Substitutions in a nanobody designed against a lipoprotein

Target lipoprotein: MGKSNHYIYSIIFLILLVLTGCGKKYTITPDLLPTAHVNQEYRQLIQISGGQVVDKNAELTTDIPEDLGITVKPENDLSRYNIIEIKGKPKYEGTYSISIYADFFGGGNNEIKKTYTLKVEK

Starting nanobody (VHH), numbered sequentially along the chain: QLQLVESGGGLVQAGGSMRLSCAASGFISNSIMGWHRQAPGKQRELVAKIFFEDTYYDDSVKGRFTISRDNTKNTVYLQMNSLKVEDTAVYYCAAVRVYNNDVYDYWGQGTQVTVSS

Modelled complex:
Amino acid sequence: MGKSNHYIYSIIFLILLVLTGCGKKYTITPDLLPTAHVNQEYRQLIQISGGQVVDKNAELTTDIPEDLGITVKPENDLSRYNIIEIKGKPKYEGTYSISIYADFFGGGNNEIKKTYTLKVEK
Amino acid sequence: QLQLVESGGGLVQAGGSMRLSCAASGFISNSIMGWHRQAPGKQRELVAKIFFEDTYYDDSVKGRFTISRDNTKNTVYLQMNSLKVEDTAVYYCAAVRVYNNDVYDYWGQGTQVTVSS
Repeated sequence: MGKSNHYIYSIIFLILLVLTGCGKKYTITPDLLPTAHVNQEYRQLIQISGGQVVDKNAELTTDIPEDLGITVKPENDLSRYNIIEIKGKPKYEGTYSISIYADFFGGGNNEIKKTYTLKVEK
Repeated sequence: QLQLVESGGGLVQAGGSMRLSCAASGFISNSIMGWHRQAPGKQRELVAKIFFEDTYYDDSVKGRFTISRDNTKNTVYLQMNSLKVEDTAVYYCAAVRVYNNDVYDYWGQGTQVTVSS
């Protein structure tokens, strides 16, 4: 009983150390976008944290049609590409991509490349 | 409600140095912090910003100005060296936070910096 409990605590401790030791300095959230619904207001923030994005190098691309009613852009002049807003009331169903590239002033070889899927359903 | 109070402005000769401080009423370690300035008759412009350890500077101040933060004092600094008459402006501290899927902007009241030739 005591030996098996000791192994369990040791394994949990090693898992926590691996998770904390493998933690990235720069992060992007959320992992997945919530599903949107036709004619319902949608708003989601994409947040890049851990440091300052080099805004002039940032890339934000999407295949969302202009007439869908959803915009994707930086939310604020101070935050720029550290906070991106997806907002609007989509007019029809579809599946779309939003791709983000960011590098960082402090960052060595660290960069973020992320492609989101935005699903719009009835 | 986060409050920001600037201090340290005043009159300085061209070529001189000045340090601005921005005291926050609360926790700033996860906030994007910045300094803006507005000269008479001009639009407000970003001067410098800091998020965690990463900094950005406008080209007009790069190499002369340094932004820093002390999270234990909830204070952001702007060290301004080699000041020029063109640096004359009201300087504002700003912060951006995200809370509950909303973005909140906070601004100080500003501090005047006047650079005399």

All structures and outcomes described here were computed, and none was measured.

The first trial made Asp54Leu in the nanobody's CDR2, and predicted affinity fell sharply. Asp54 had hydrogen-bonded to target Tyr26 and the backbone of Gln52 while resting against Gly51, Gln52 and Phe105. The variant could not be placed reliably on the target. Leucine's side chain cannot form hydrogen bonds, which probably explained the loss. The starting sequence remained the working design.

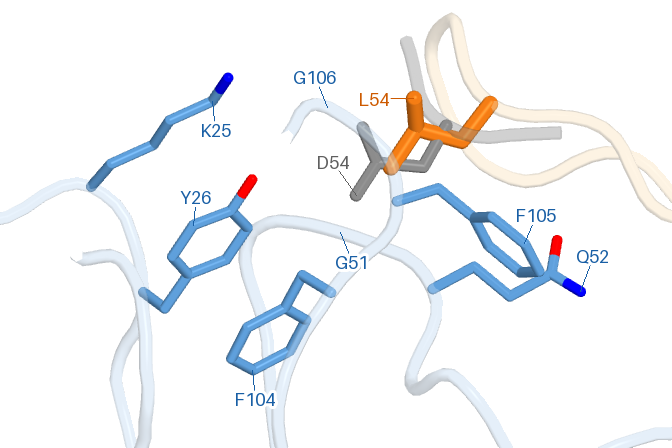
Asp54Leu near target Tyr26, Gln52 and Phe105, with the old side chain in gray, the new one in orange and target residues in blue. Throughout, dashed lines are the polar contacts of just the one model drawn; some don't hold up in repeat predictions, and the text doesn't count them.

Ala94Tyr and Asp102Glu, made together in CDR3, sent computed binding far down. Ala94 had only grazed target Leu78, and Asp102 had formed a salt bridge with target Arg43. No dependable binding arrangement emerged. Glutamate preserves the negative charge, so crowding by the much larger tyrosine seemed the likelier cause, although the trial did not separate the two.

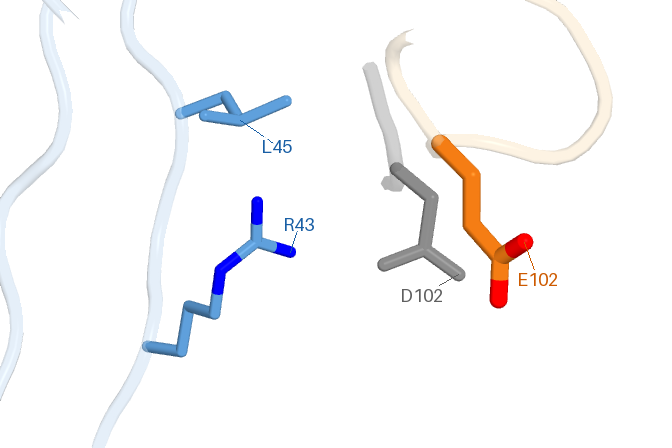
Asp102Glu near target Arg43 and Leu45, with the variant laid onto the earlier design's pose.

Phe52Gly in CDR2 with Val98Ala in CDR3 left predicted affinity about the same. Glycine gave up the ring's packing against target Gly50 and Gly51, while alanine still reached target Gln47 but no longer Ile83. New contacts of binder Ile32 with target Asn82, and of binder His36 with target Leu78, may have compensated. Neither substitution was kept.

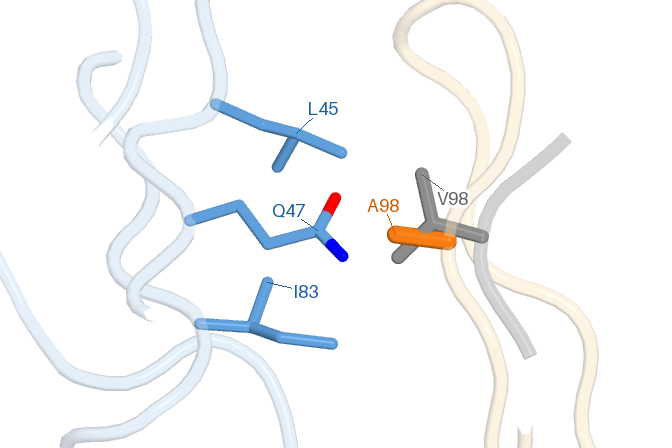
Val98Ala beside target Leu45, Gln47 and Ile83.

With Gly34Arg in CDR1 and Asp105Tyr in CDR3, computed binding went down steeply. Gly34 had lain just within reach of target Leu78, and Asp105 had hydrogen-bonded to target Asn76. The variant's position on the target was uncertain. Either a long, charged side chain beside the leucine or the loss of the carboxylate could have been responsible.

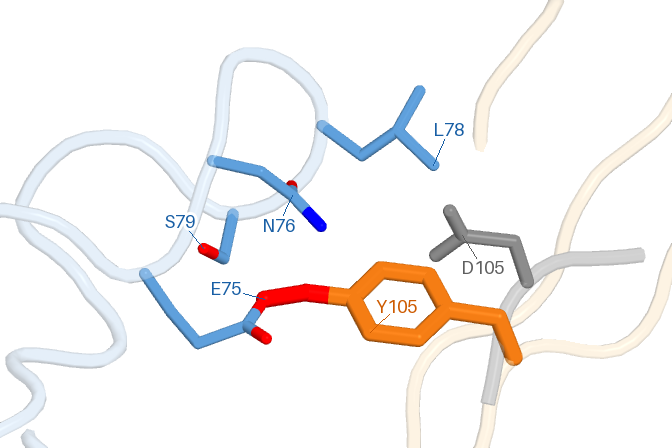
Asp105Tyr near target Glu75, Asn76, Leu78 and Ser79.

Phe52Tyr alone made little difference to predicted affinity and was not adopted. Tyrosine lay against target Gly50 and Gly51 just as phenylalanine had. Glycines leave the backbone exposed for a flat ring to rest on, and the added hydroxyl apparently found no partner there.

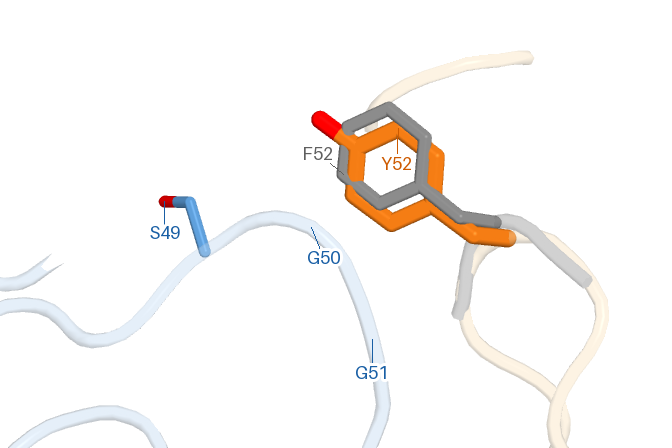
Phe52Tyr beside target Ser49, Gly50 and Gly51.

The next trial combined Thr55Ala in CDR2 with Asp102Glu, and computed binding went up. Binder residue 55 only brushed target Phe105 before and after, and Glu102 kept the salt bridge to target Arg43, so the contacts did not explain the gain. The tolerance of glutamate here did suggest that Ala94Tyr had caused the earlier loss. Both substitutions entered the working design.

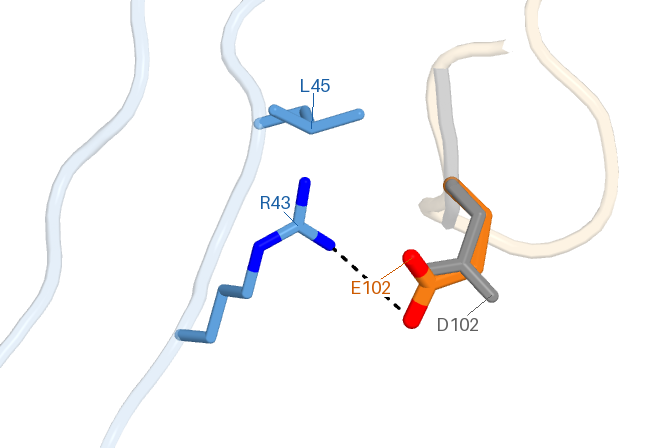
Asp102Glu beside target Arg43 and Leu45.

After Tyr104Ser in CDR3, predicted affinity rose, and the serine was carried forward. Neither residue made lasting contact with the target, and neighboring binder Asp105 lost its hydrogen bond to target Asn76. The contacts therefore offered no explanation, although removing a bulky ring may have let the loop settle differently.

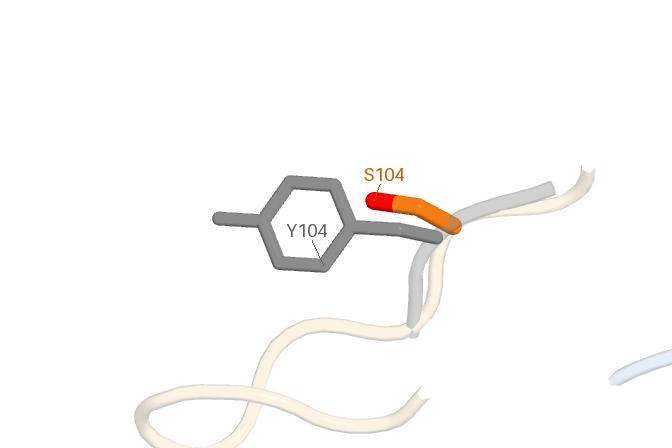
Tyr104Ser, with no target residue close enough to be drawn.

Val103Leu and Asp105Glu were then made on either side of that serine, and computed binding went up. Val103 had packed against target Leu45, Glu75 and Ile83, whereas leucine lay against Asn76 and Ile83. Glu105 restored the hydrogen bond to target Asn76, plausibly through its longer reach. Binder Val98 also gained contact with target Leu45, and binder Asn101 gained hydrogen bonds to target Gln44 and the backbone of Arg43. Neither substitution could be credited alone, and both joined the working design.

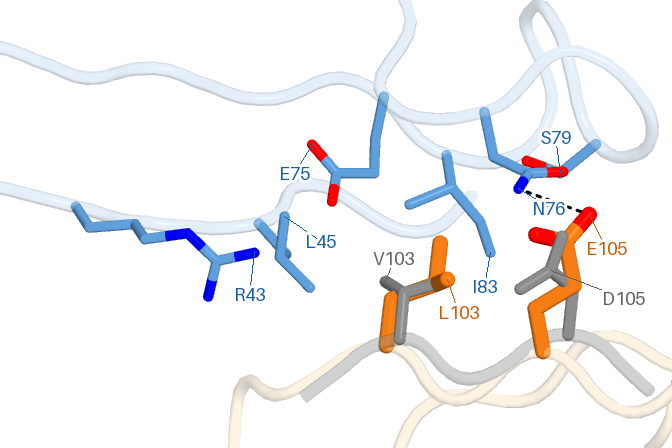
Val103Leu and Asp105Glu near target Leu45, Glu75, Asn76 and Ile83.

Ile32Thr in CDR1 produced a large fall in predicted affinity. Isoleucine had spanned target Leu78, Ser79 and Asn82, but threonine retained only Leu78. The smaller, more polar side chain appeared unable to cover this patch, and it made no hydrogen bond to the target in return.

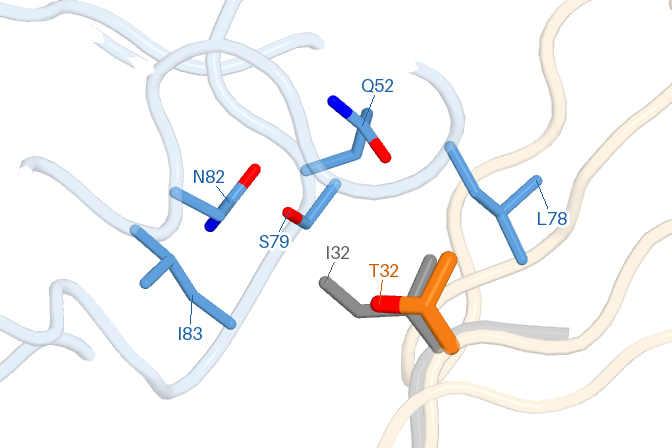
Ile32Thr beside target Leu78, Ser79 and Asn82.

When Lys49Thr and Phe51Gln were introduced in CDR2, computed binding went far down. Threonine hydrogen-bonded to target Gln52 and still touched Leu78, but lost the lysine's salt bridge to target Asp55 and its hydrogen bond to the Leu78 backbone. Glutamine stayed against target Gln52 and hydrogen-bonded to Asn82, but gave up the ring's packing on Ser49 and Gly51. Among other shifts, binder Asp54 lost contact with target Phe105 and Gly106. The new hydrogen bonds seemed a poor exchange for the charge pair and the aromatic surface.

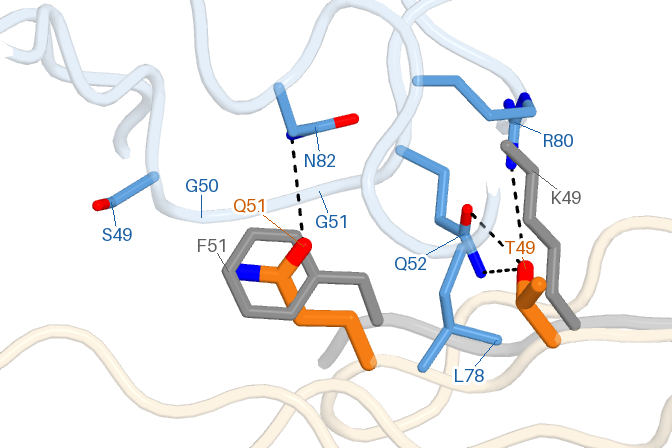
Phe51Gln and Lys49Thr near target Ser49, Gly51, Gln52, Leu78 and Asn82.

Under Tyr56Thr in CDR2, predicted affinity held roughly steady. Threonine preserved the contact with target Phe105 and added packing and a hydrogen bond to target Gln52. Losses elsewhere may have offset these gains, since binder Ile32 parted from target Asn82, and binder Asp54 from target Gly51 and Gly106. The working design kept its tyrosine.

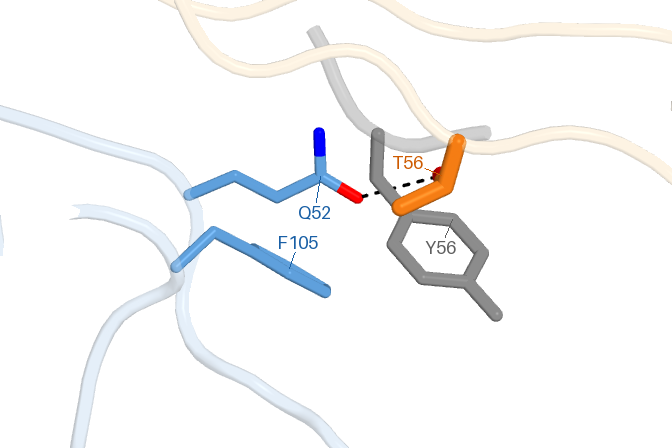
Tyr56Thr beside target Gln52 and Phe105.

Phe51Asn with Phe52Glu drove computed binding steeply down. Asn51 hydrogen-bonded to the backbone of target Gly51 and touched Gly51 and Gln52, but no longer reached Ser49 or Asn82. Glu52 touched only target Gly50, where the ring had covered Ser49 through Gly51. Because glycine had been tolerated at binder position 52, the missing ring at 51 was the stronger suspect, though the new negative charge could also have contributed.

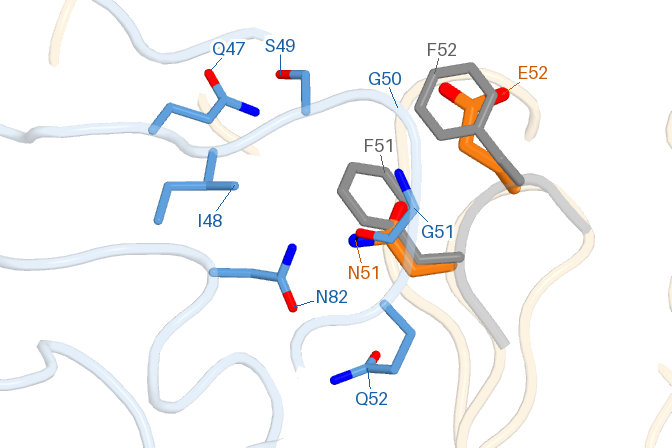
Phe51Asn and Phe52Glu near target Ser49, Gly50, Gly51, Gln52 and Asn82.

Ile32Met and Gly34Ala were tried together in CDR1, and predicted affinity fell. Methionine retained the contacts with target Leu78, Ser79 and Asn82. Binder Ala34 and His36 now packed against target Leu78, while binder Lys49 ceased to do so. Even a methyl group may have disturbed the fit around that leucine, or the more flexible methionine may have packed less firmly.

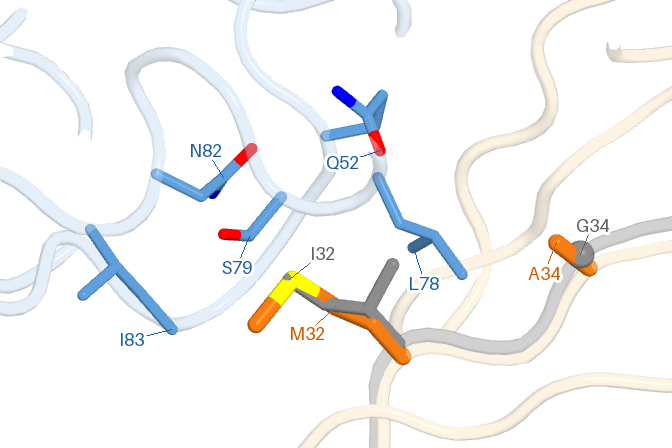
Ile32Met and Gly34Ala beside target Leu78, Ser79 and Asn82.

Pairing Phe51Tyr with the reversion Leu103Val left computed binding essentially unchanged, and the pair was not kept. Tyrosine preserved the ring's contacts and added a hydrogen bond to target Ser49. Valine lay against target Leu45 and Glu75 instead of Asn76 and Ile83, and binder Asn101 traded its contacts with target Gln44 for packing on Leu45. Both positions appeared to accept a similar side chain, although opposing effects could have cancelled.

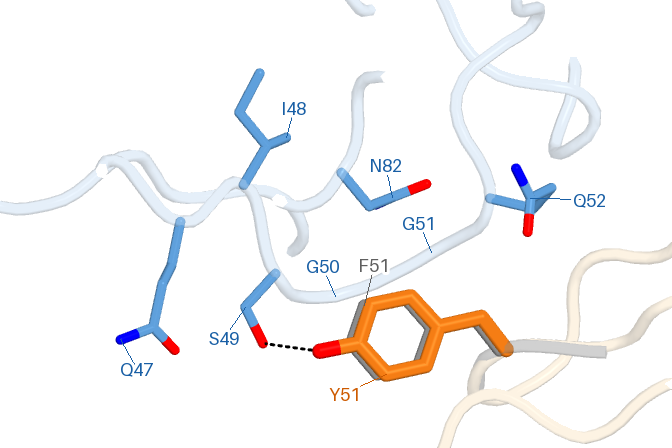
Phe51Tyr beside target Ser49, Gly51, Gln52 and Asn82.

Gly34Arg was then tested alone, and predicted affinity fell sharply. Glycine had made only glancing contact with target Leu78, and with arginine no reliable complex was obtained. This substitution was thus sufficient for a large loss without Asp105Tyr, probably because glycine left room for the target's leucine.

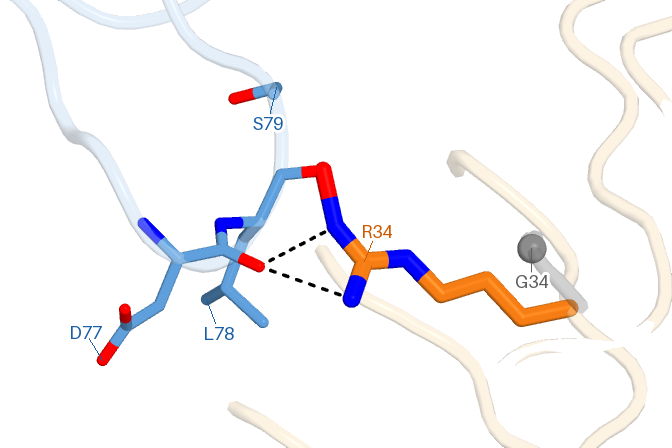
Gly34Arg near target Asp77, Leu78 and Ser79.

With Gly34Gln and the CDR3 substitution Val96Ile, computed binding went down by a wide margin. Glutamine hydrogen-bonded to the backbone of target Leu78, but binder Lys49 lost its own bond there, and both it and binder Ile32 stopped packing against the leucine. Ile96 kept the valine's contact with target Leu78 but not Asn76. The pattern again suggested crowding at binder position 34, without excluding a cost from Val96Ile.

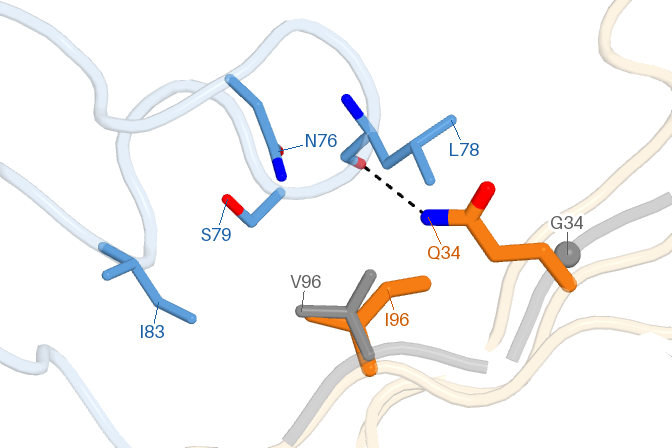
Val96Ile and Gly34Gln near target Asn76, Leu78 and Ser79.

Ile32Thr combined with Ala95Tyr in CDR3 brought a steep fall in predicted affinity. Threonine again touched target Leu78 but not Ser79 or Asn82, while binder residue 95 merely skimmed target Leu78 in either form. Binder Asp54 lost its bond to the backbone of target Gly106, and binder Tyr56 left target Phe105. Ile32Thr had caused a large loss by itself, so the effect of Ala95Tyr remained unclear.

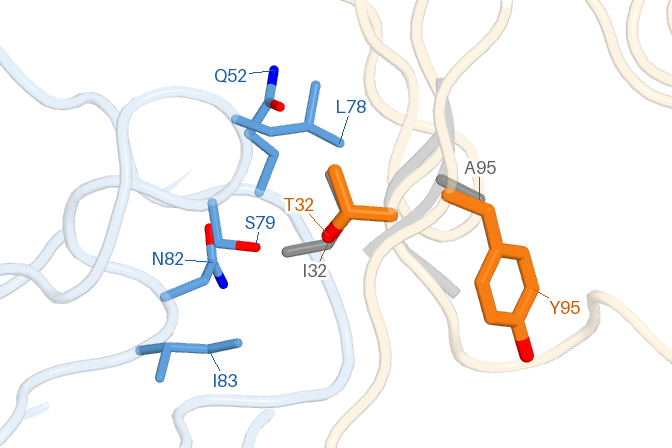
Ile32Thr and Ala95Tyr near target Leu78, Ser79 and Asn82.

Following Phe52Ser in CDR2 and Asn101Tyr in CDR3, computed binding went down. Serine scarcely reached target Gly50 and Gly51. Tyr101 kept a hydrogen bond from its own backbone to target Arg43, but lost the asparagine's bonds to target Gln44 and the backbones of Arg43 and Leu45. A new salt bridge between binder Asp54 and target Lys25 did not make up the difference. Given the earlier tolerance of glycine at binder position 52, the lost asparagine bonds were the likelier cause.

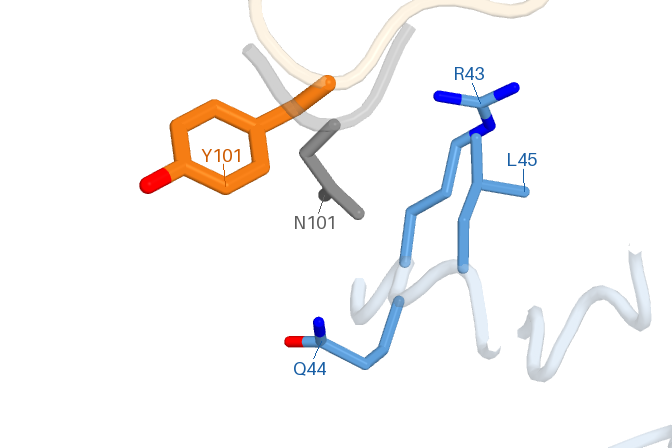
Asn101Tyr beside target Arg43, Gln44 and Leu45.

The best design overall was the working design carrying Thr55Ala, Asp102Glu, Val103Leu, Tyr104Ser and Asp105Glu. Its predicted affinity was far above that of the starting nanobody, and its interface was modelled with confidence.

Its sequence was: QLQLVESGGGLVQAGGSMRLSCAASGFISNSIMGWHRQAPGKQRELVAKIFFEDAYYDDSVKGRFTISRDNTKNTVYLQMNSLKVEDTAVYYCAAVRVYNNELSEYWGQGTQVTVSS

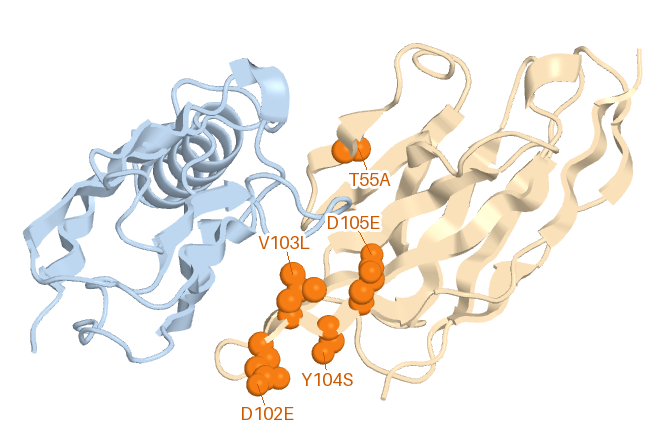
The whole final complex, with the target in pale blue, the binder in pale orange and side chains that differ from the start as orange spheres.

Taken together, the predictions favored a binder that enclosed target Leu78 without crowding it, using hydrophobic Ile32 and Val96, glycine at position 34, and Lys49, whose positive charge also paired with target Asp55. Along target Ser49 to Gln52, they favored an aromatic ring at binder position 51 and a hydrogen-bonding aspartate at 54, while binder positions 52 and 56 were more permissive. In CDR3, the preferred combination had Asn101 bonding to the target strand from Arg43 to Leu45, aliphatic side chains at 98 and 103 near target Ile83, and Glu105 reaching target Asn76. Binder Ala55 with Glu102, and separately Ser104, were favored for reasons the contacts did not reveal.

The predictions argued against bulk at binder position 34, threonine at 32 and leucine at 54. On the less direct evidence of paired substitutions, they also disfavored a large residue at 94, a polar amide in place of the ring at 51, and the loss of Lys49 or Asn101.